Substitutions in an antibody Fv against a PRD domain-containing protein

The target was a PRD domain-containing protein from Eubacteriales.

Target sequence: MELTLRLDILRDAGQLSKENYNKIIQVINYFEEKRGVKLLEDNASMFITHLCSALGRIEENNLVNKLDDVVAQSLKENENYDEALKVAKDLEAVLGEIPDSELDFIVMHVCTLI

Starting Fv, with heavy (H:) and light (L:) chains each numbered sequentially: VH: QVQLQQSGTELKKPGASVKISCKATGYIYKYDSIEWIKQRPGHGLEWIGEINLSSGRTNYNENFKGKATFTANTSSNTVYMQLSSLTSEDSAVYYCARTRRDIQIDYWGQGTLVTVSA VL: DIVMTQSQKFMSTSVGDRVSVTCKASQNIIDALAWYQEKPGQSPKTLIYSATNRFSGVPDRFTGSASGTDFTLTITNVQSEDLAEYFCQQLFKDPDTFGGGTKLEIK

Co-folded model of the target and the binder:
């Protein structure tokens, strides 16, 4: 199953706006074009679903609590952390400013993709 | 190849309603939409909204809520737009069109002229 | 709502010329922009999708380009059959909105 089918299902269910659909497509393109990582259902379904939810929360100004401090410290010890943080910051060009409360969750997912 | 066949010209009096059909031939992907578009001389094109033929899900331009109502008959591959409480401002050519994955319109109907006159 | 502005309502050109039709979005729409051609007495036809991609069967003399929020449809080697109205549409955010159109006349 392609990630675009997942996006189509979310869009049809009213859980993904046209604007955010377009943004997610650009994130998929970013990874392939700039990072040489092809996002597929098997490797990125959870990341893409998380991004869809996070964009919805940001749009509604309904932010989650930040990542638990113990988990956040463990995340910073990940060998991919610095690169994943840079990727998350690059994605702000497409997604808009990522609130601090969402950033560590996104970085955690990116660590698994790079 | 997809073709969209619309119903014919309508002449109506103010206060009446009209129902325009749009029959699709060919394959329509489950998540693609049929859109409705209004064209008036001197006013360009206005998006009225969309309907998913398979699910019947609709999404309306706020400016047309209460004016336009979409329905679908999946067995005949036909969508309908009803315009209510007609006024002279509703006189226009109305197009149905297929939108592929919210990326572009790829097939347009031939248009239906609606004229509202006392 | 996103406003799409086509500042040139009318353009006149000759067979063999190069002409550019412009469209400006009121906000960033990434590449979610299409161009349509409406010939006299015909329904619109899609020329360009995703700002730069030619639709199937469209001659390569039609080219879409983008710079920020400025989008351009360029027609090279204009032919007499290019007599039409050209309009852009953004498909980035609901409601979809269209430019006001540019009528191209061939001398």

All structures and binding effects here were predicted by computer, and none was measured in an experiment.

The first trial put proline in place of H:Arg101 and tryptophan in place of L:Phe92. The arginine, in CDR-H3, only grazed Thr4, Asp8 and Tyr21 (residues without a prefix are the target's). The phenylalanine, in CDR-L3, lay against Glu19, Asn22 and Lys23, and its backbone hydrogen-bonded to the first two. Carrying both, the binder was predicted to bind far worse than the parent sequence, at this point the starting Fv. No reliable complex emerged, and this trial could not separate the two substitutions.

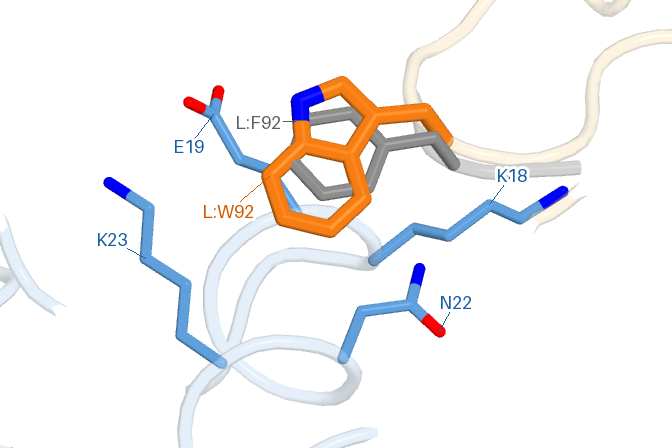
Tryptophan in place of L:Phe92, overlaid on the parent's pose near Lys18, Glu19, Asn22 and Lys23, with the old side chain gray, the new one orange and target residues blue. The close-ups each come from a single predicted structure, whose polar contacts are dashed; the text counts only contacts that most of the models share.

Next came glutamate in place of H:Arg57. This CDR-H2 arginine rested on Asp12, formed a salt bridge with it and hydrogen-bonded to its backbone, although it also sat near the like charge of Arg11. The resulting Fv was predicted to be a much looser binder than the parent sequence. It could not be placed on the target with confidence. Reversing the charge probably turned attraction to Asp12 into repulsion, outweighing any relief near Arg11.

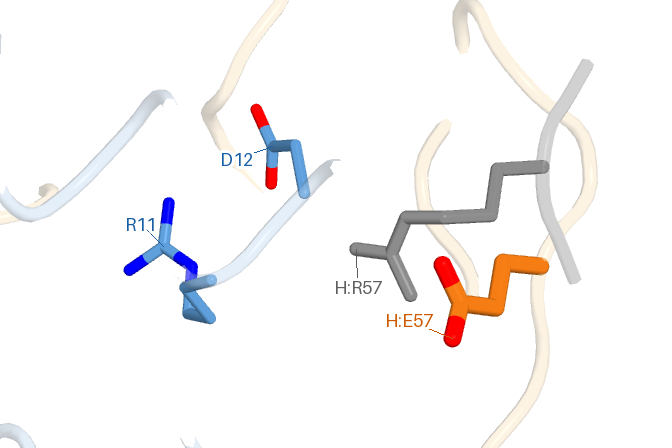
Glutamate in place of H:Arg57, with Arg11 and Asp12.

The third trial took proline in place of H:Arg101 alone, removing the light contacts with Thr4, Asp8 and Tyr21. Benchmarked against the parent sequence, it ranked far lower for predicted binding. Again there was no trustworthy pose. Such faint contacts hardly explained this, but proline restricts the backbone and may have distorted CDR-H3. It was enough to account for the first trial, leaving the tryptophan's effect unknown.

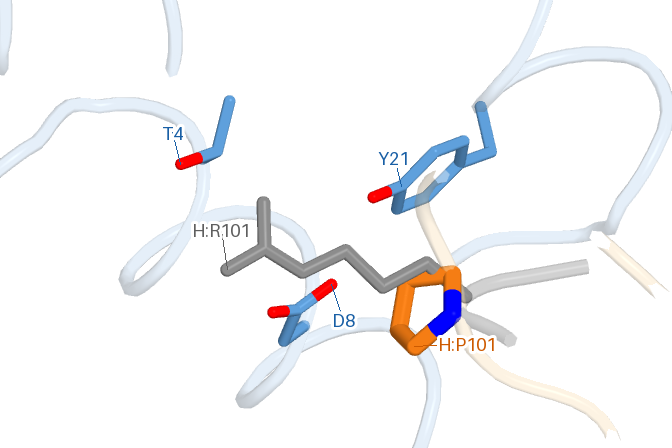
Proline in place of H:Arg101, overlaid on the parent's pose near Thr4, Asp8 and Tyr21.

Phenylalanine was then tried in place of L:Leu91, a CDR-L3 residue whose backbone hydrogen-bonded to Asn22. Predicted affinity stayed about where it was, and the parent sequence was retained. The hydrogen bond survived, as one would expect of a main-chain contact. Two salt bridges disappeared elsewhere, H:Arg57 to Asp12 and L:Asp94 to Arg11, suggesting that neither was essential.

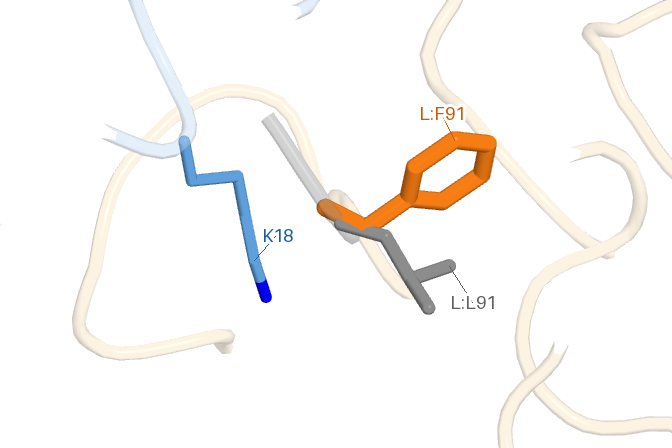
Phenylalanine in place of L:Leu91, with Lys18.

The fifth trial put leucine in place of H:Tyr31, which packed from CDR-H1 against Leu5, Asp8, Ile9 and Asp12. With leucine, modelled binding was severely impaired relative to the parent sequence. No dependable binding position was found. Those four residues line one face of a helix, and a broad aromatic ring probably covered them in a way that a shorter, branched side chain could not.

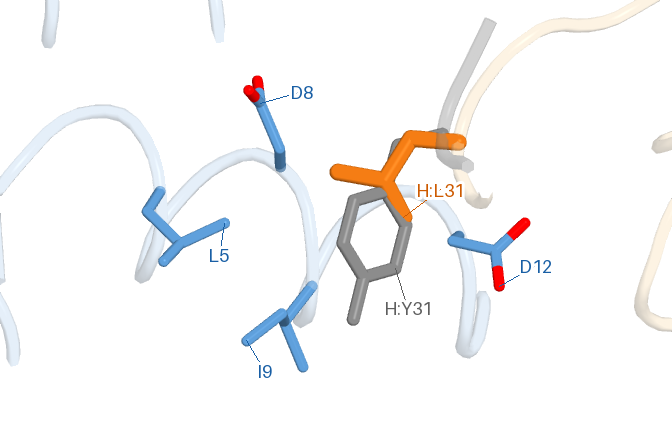
Leucine in place of H:Tyr31, with Leu5, Asp8, Ile9 and Asp12.

Leucine in place of L:Ile30 followed, at a CDR-L1 position that touched only Gln26. This gave a tighter predicted binder, which became the parent sequence. The leucine kept Gln26 and also reached Lys23 and Val94. Moving the branch point one carbon outward apparently let the same nonpolar bulk settle against the valine and the hydrocarbon stem of the lysine.

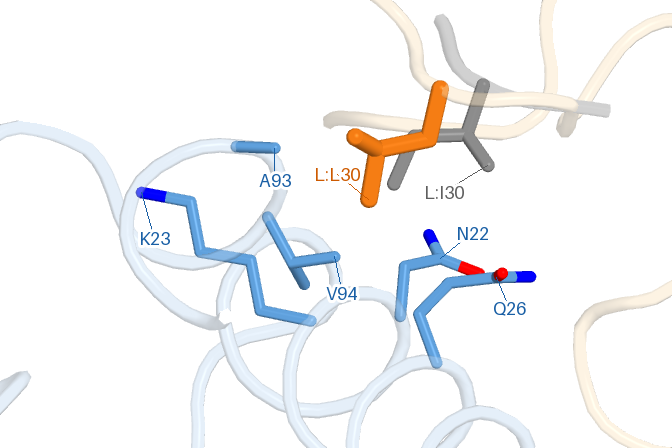
Leucine in place of L:Ile30, with Asn22, Lys23, Gln26, Ala93 and Val94.

The seventh trial combined valine in place of L:Leu30 with serine in place of L:Phe92. The leucine contacted Lys23, Gln26 and Val94, while the phenylalanine packed against and made backbone hydrogen bonds to Glu19 and Asn22. Set against the parent sequence, the variant ranked far lower for computed binding. It had no convincing pose. Both side chains had shrunk, so lost packing along this helix was a plausible cause, though neither substitution could be singled out.

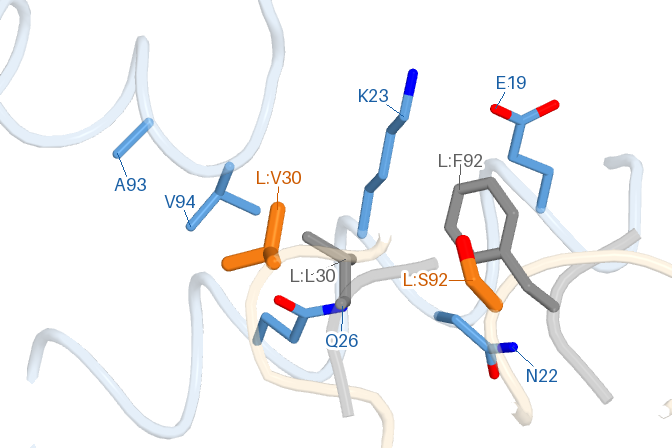
Serine in place of L:Phe92 and valine in place of L:Leu30, with Glu19, Asn22, Lys23, Gln26, Ala93 and Val94.

Glycine in place of L:Leu30 was then paired with tyrosine in place of L:Asp94. The leucine had the same three partners, and the CDR-L3 aspartate lay against Lys18 in a salt bridge. Expected affinity fell steeply from that of the parent sequence. The complex could not be modelled reliably. Glycine removed a packing side chain and tyrosine removed the charge facing Lys18, so either or both could have been responsible.

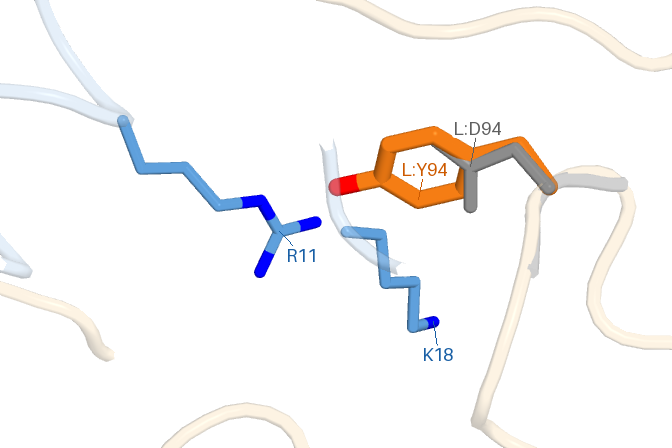
Tyrosine in place of L:Asp94, overlaid on the parent's pose near Arg11 and Lys18.

The ninth trial put tyrosine in place of H:Ser33, a CDR-H1 residue with no consistent target contact. Carrying it, the Fv improved in predicted binding and became the parent sequence. The tyrosine packed against Arg11 and hydrogen-bonded to Asp12, and H:Asn52 and H:Ser55 also gained hydrogen bonds to Asp12. The larger side chain seemed to bridge a gap that serine could not, helping to gather neutral donors around the aspartate.

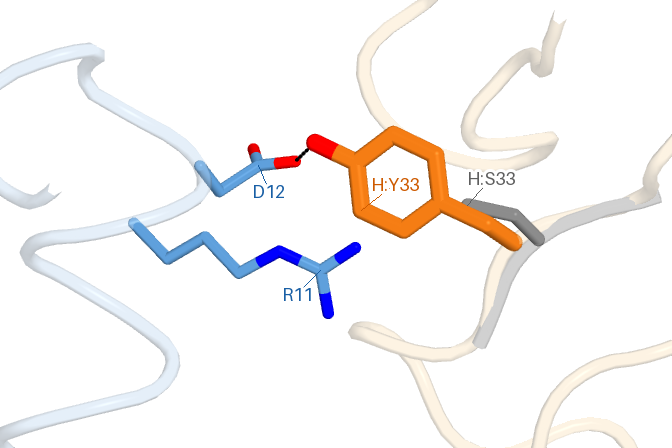
Tyrosine in place of H:Ser33, with Arg11 and Asp12.

Isoleucine in place of H:Tyr29 was evaluated together with histidine in place of H:Asn52. The tyrosine, in CDR-H1, hydrogen-bonded to Asp8, and the asparagine, in CDR-H2, to Asp12. The result was a looser predicted binder than the parent sequence. Isoleucine made no lasting contact, and histidine merely leaned on Asp12. H:Arg57 gained a hydrogen bond to the Arg11 backbone, but H:Ser55 lost its bond to Asp12 and H:Tyr31 lost contact with Ile9 and Asp12. The weakened grip on this helix likely explained the decline, with each substitution's share unknown.

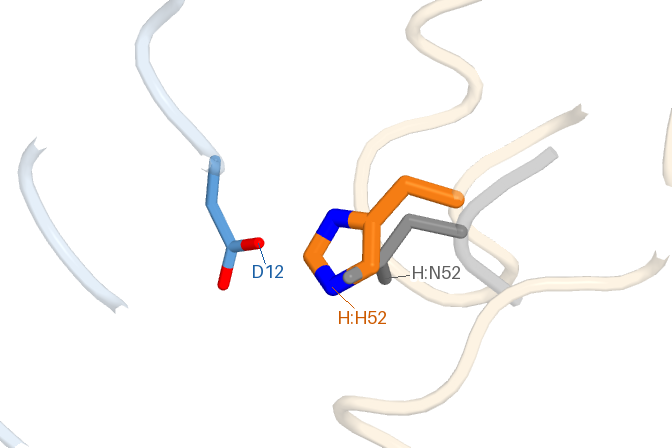
Histidine in place of H:Asn52, with Asp12.

The eleventh trial put glutamine in place of both H:Asn59, a CDR-H2 residue without regular target contact, and L:Leu91, with its backbone bond to Asn22. Compared with the parent sequence, this variant ranked higher for predicted binding, and both substitutions were carried forward. H:Gln59 still had no steady partner and L:Gln91 kept the same bond. The contacts therefore did not explain the gain, and neither glutamine could be credited alone.

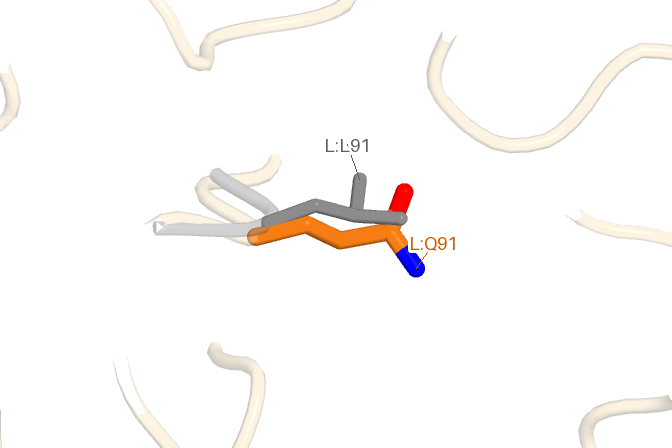
Glutamine in place of L:Leu91, with no target residue near enough to draw.

Asparagine was next tried in place of L:Asp31, which hydrogen-bonded from CDR-L1 to Gln26. Computed affinity was essentially unchanged, and the parent sequence stayed as it was. The asparagine had no persistent contact with the target, so that hydrogen bond probably contributed little.

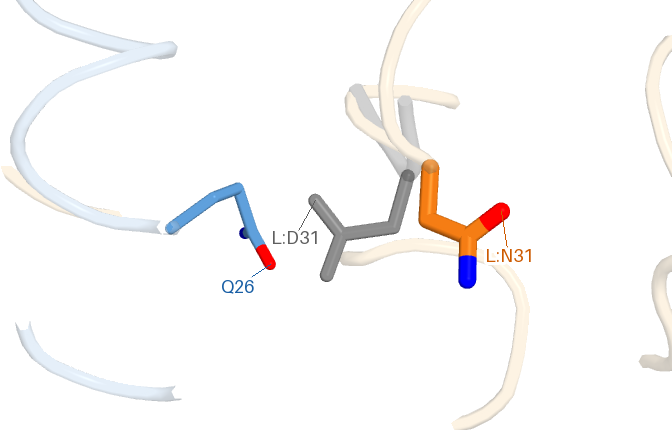
Asparagine in place of L:Asp31, with Gln26.

The thirteenth trial put glutamate in place of H:Arg100, a CDR-H3 residue that did not steadily touch the target. With this substitution, predicted binding was impaired relative to the parent sequence. The glutamate found no partner either, while H:Asp102 gained salt bridges to Arg11 and Lys18. Those contacts did not account for the decline, which may have reflected a change in the loop's shape or charge balance.

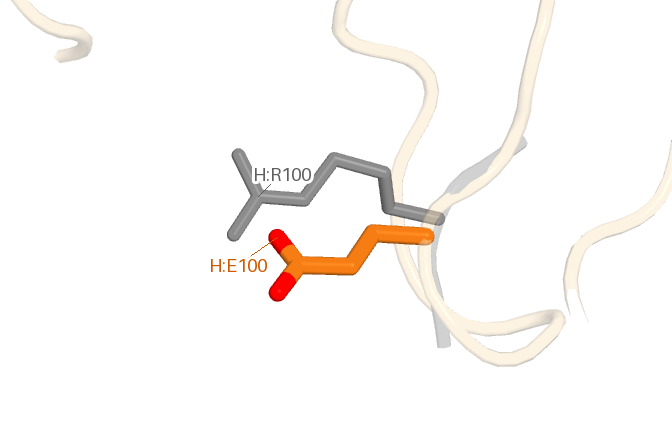
Glutamate in place of H:Arg100, with no target residue near enough to draw.

Isoleucine then went in place of H:Ser55, one of the CDR-H2 hydrogen-bond partners of Asp12. The resulting Fv was modelled as a looser binder than the parent sequence. Isoleucine packed against Asp12 but had no hydroxyl to offer. Covering a carboxylate with hydrocarbon while taking away a donor was probably a poor exchange.

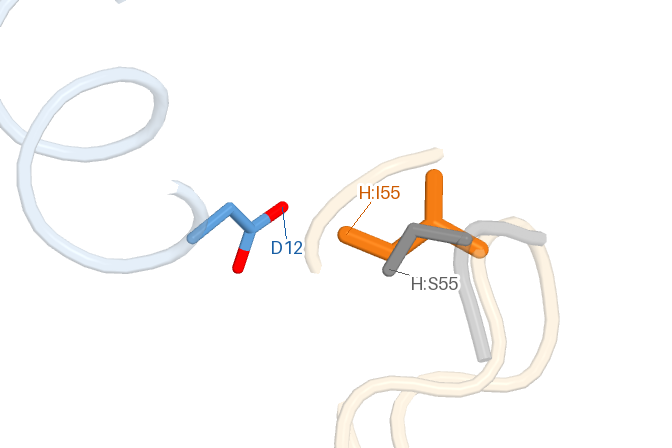
Isoleucine in place of H:Ser55, with Asp12.

The fifteenth trial put arginine in place of L:Leu30, which sat against Lys23, Gln26 and Val94. Benchmarked against the parent sequence, it ranked far lower for predicted binding. No credible pose was obtained. A long, positive side chain was likely a poor match for a snug spot between a valine and a positively charged lysine.

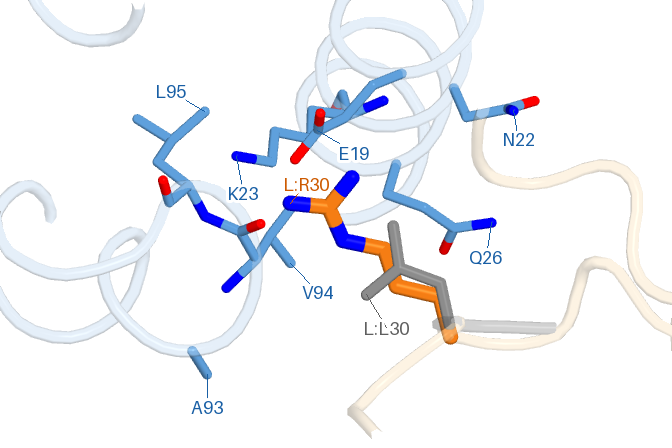
Arginine in place of L:Leu30, overlaid on the parent's pose near Glu19, Asn22, Lys23, Gln26, Ala93, Val94 and Leu95.

The best design overall came from the eleventh trial and differed from the start at H:Tyr33, H:Gln59, L:Leu30 and L:Gln91. It was predicted to bind far better than the starting Fv, with a confidently modelled interface.

Final sequence: VH: QVQLQQSGTELKKPGASVKISCKATGYIYKYDYIEWIKQRPGHGLEWIGEINLSSGRTQYNENFKGKATFTANTSSNTVYMQLSSLTSEDSAVYYCARTRRDIQIDYWGQGTLVTVSA VL: DIVMTQSQKFMSTSVGDRVSVTCKASQNILDALAWYQEKPGQSPKTLIYSATNRFSGVPDRFTGSASGTDFTLTITNVQSEDLAEYFCQQQFKDPDTFGGGTKLEIK

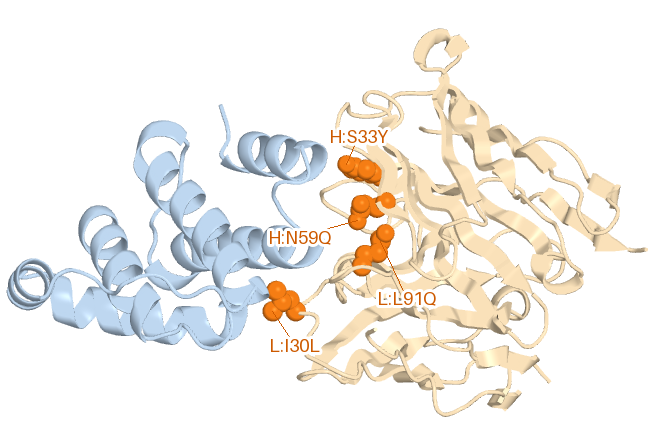
The whole final complex, with the target pale blue, the binder pale orange and side chains that differ from the start as orange spheres.

On the helix carrying Asp8 and Asp12, the predictions favored aromatic packing combined with hydrogen-bond donors. H:Tyr31 covered Leu5, Asp8, Ile9 and Asp12, while H:Tyr33 lay against Arg11 and joined H:Asn52 and H:Ser55 in bonding to Asp12. H:Arg57 held the Asp12 backbone. In the final model, Asp8 took a hydrogen bond from H:Tyr29 and a salt bridge from H:Arg101, which also bonded to Thr4.

Along the Lys18 to Gln26 helix, the predictions favored leucine at L:30 against Lys23, Gln26 and Val94, and retained L:Phe92 for packing and backbone bonds. Opposite charges completed the modelled interface, though none was tested alone: H:Glu50 faced Arg11 and Lys18, L:Asp94 and L:Asp96 faced Lys18, and L:Lys93 faced Glu19. L:91 and L:31 tolerated the changes tried.

The predictions argued against an acid at H:57 or H:100, proline at H:101, leucine at H:31, a nonpolar replacement for the hydroxyl at H:55, and arginine at L:30. Small side chains at L:30 and L:92 and loss of the acid at L:94 were also suspect, but were seen only in paired substitutions.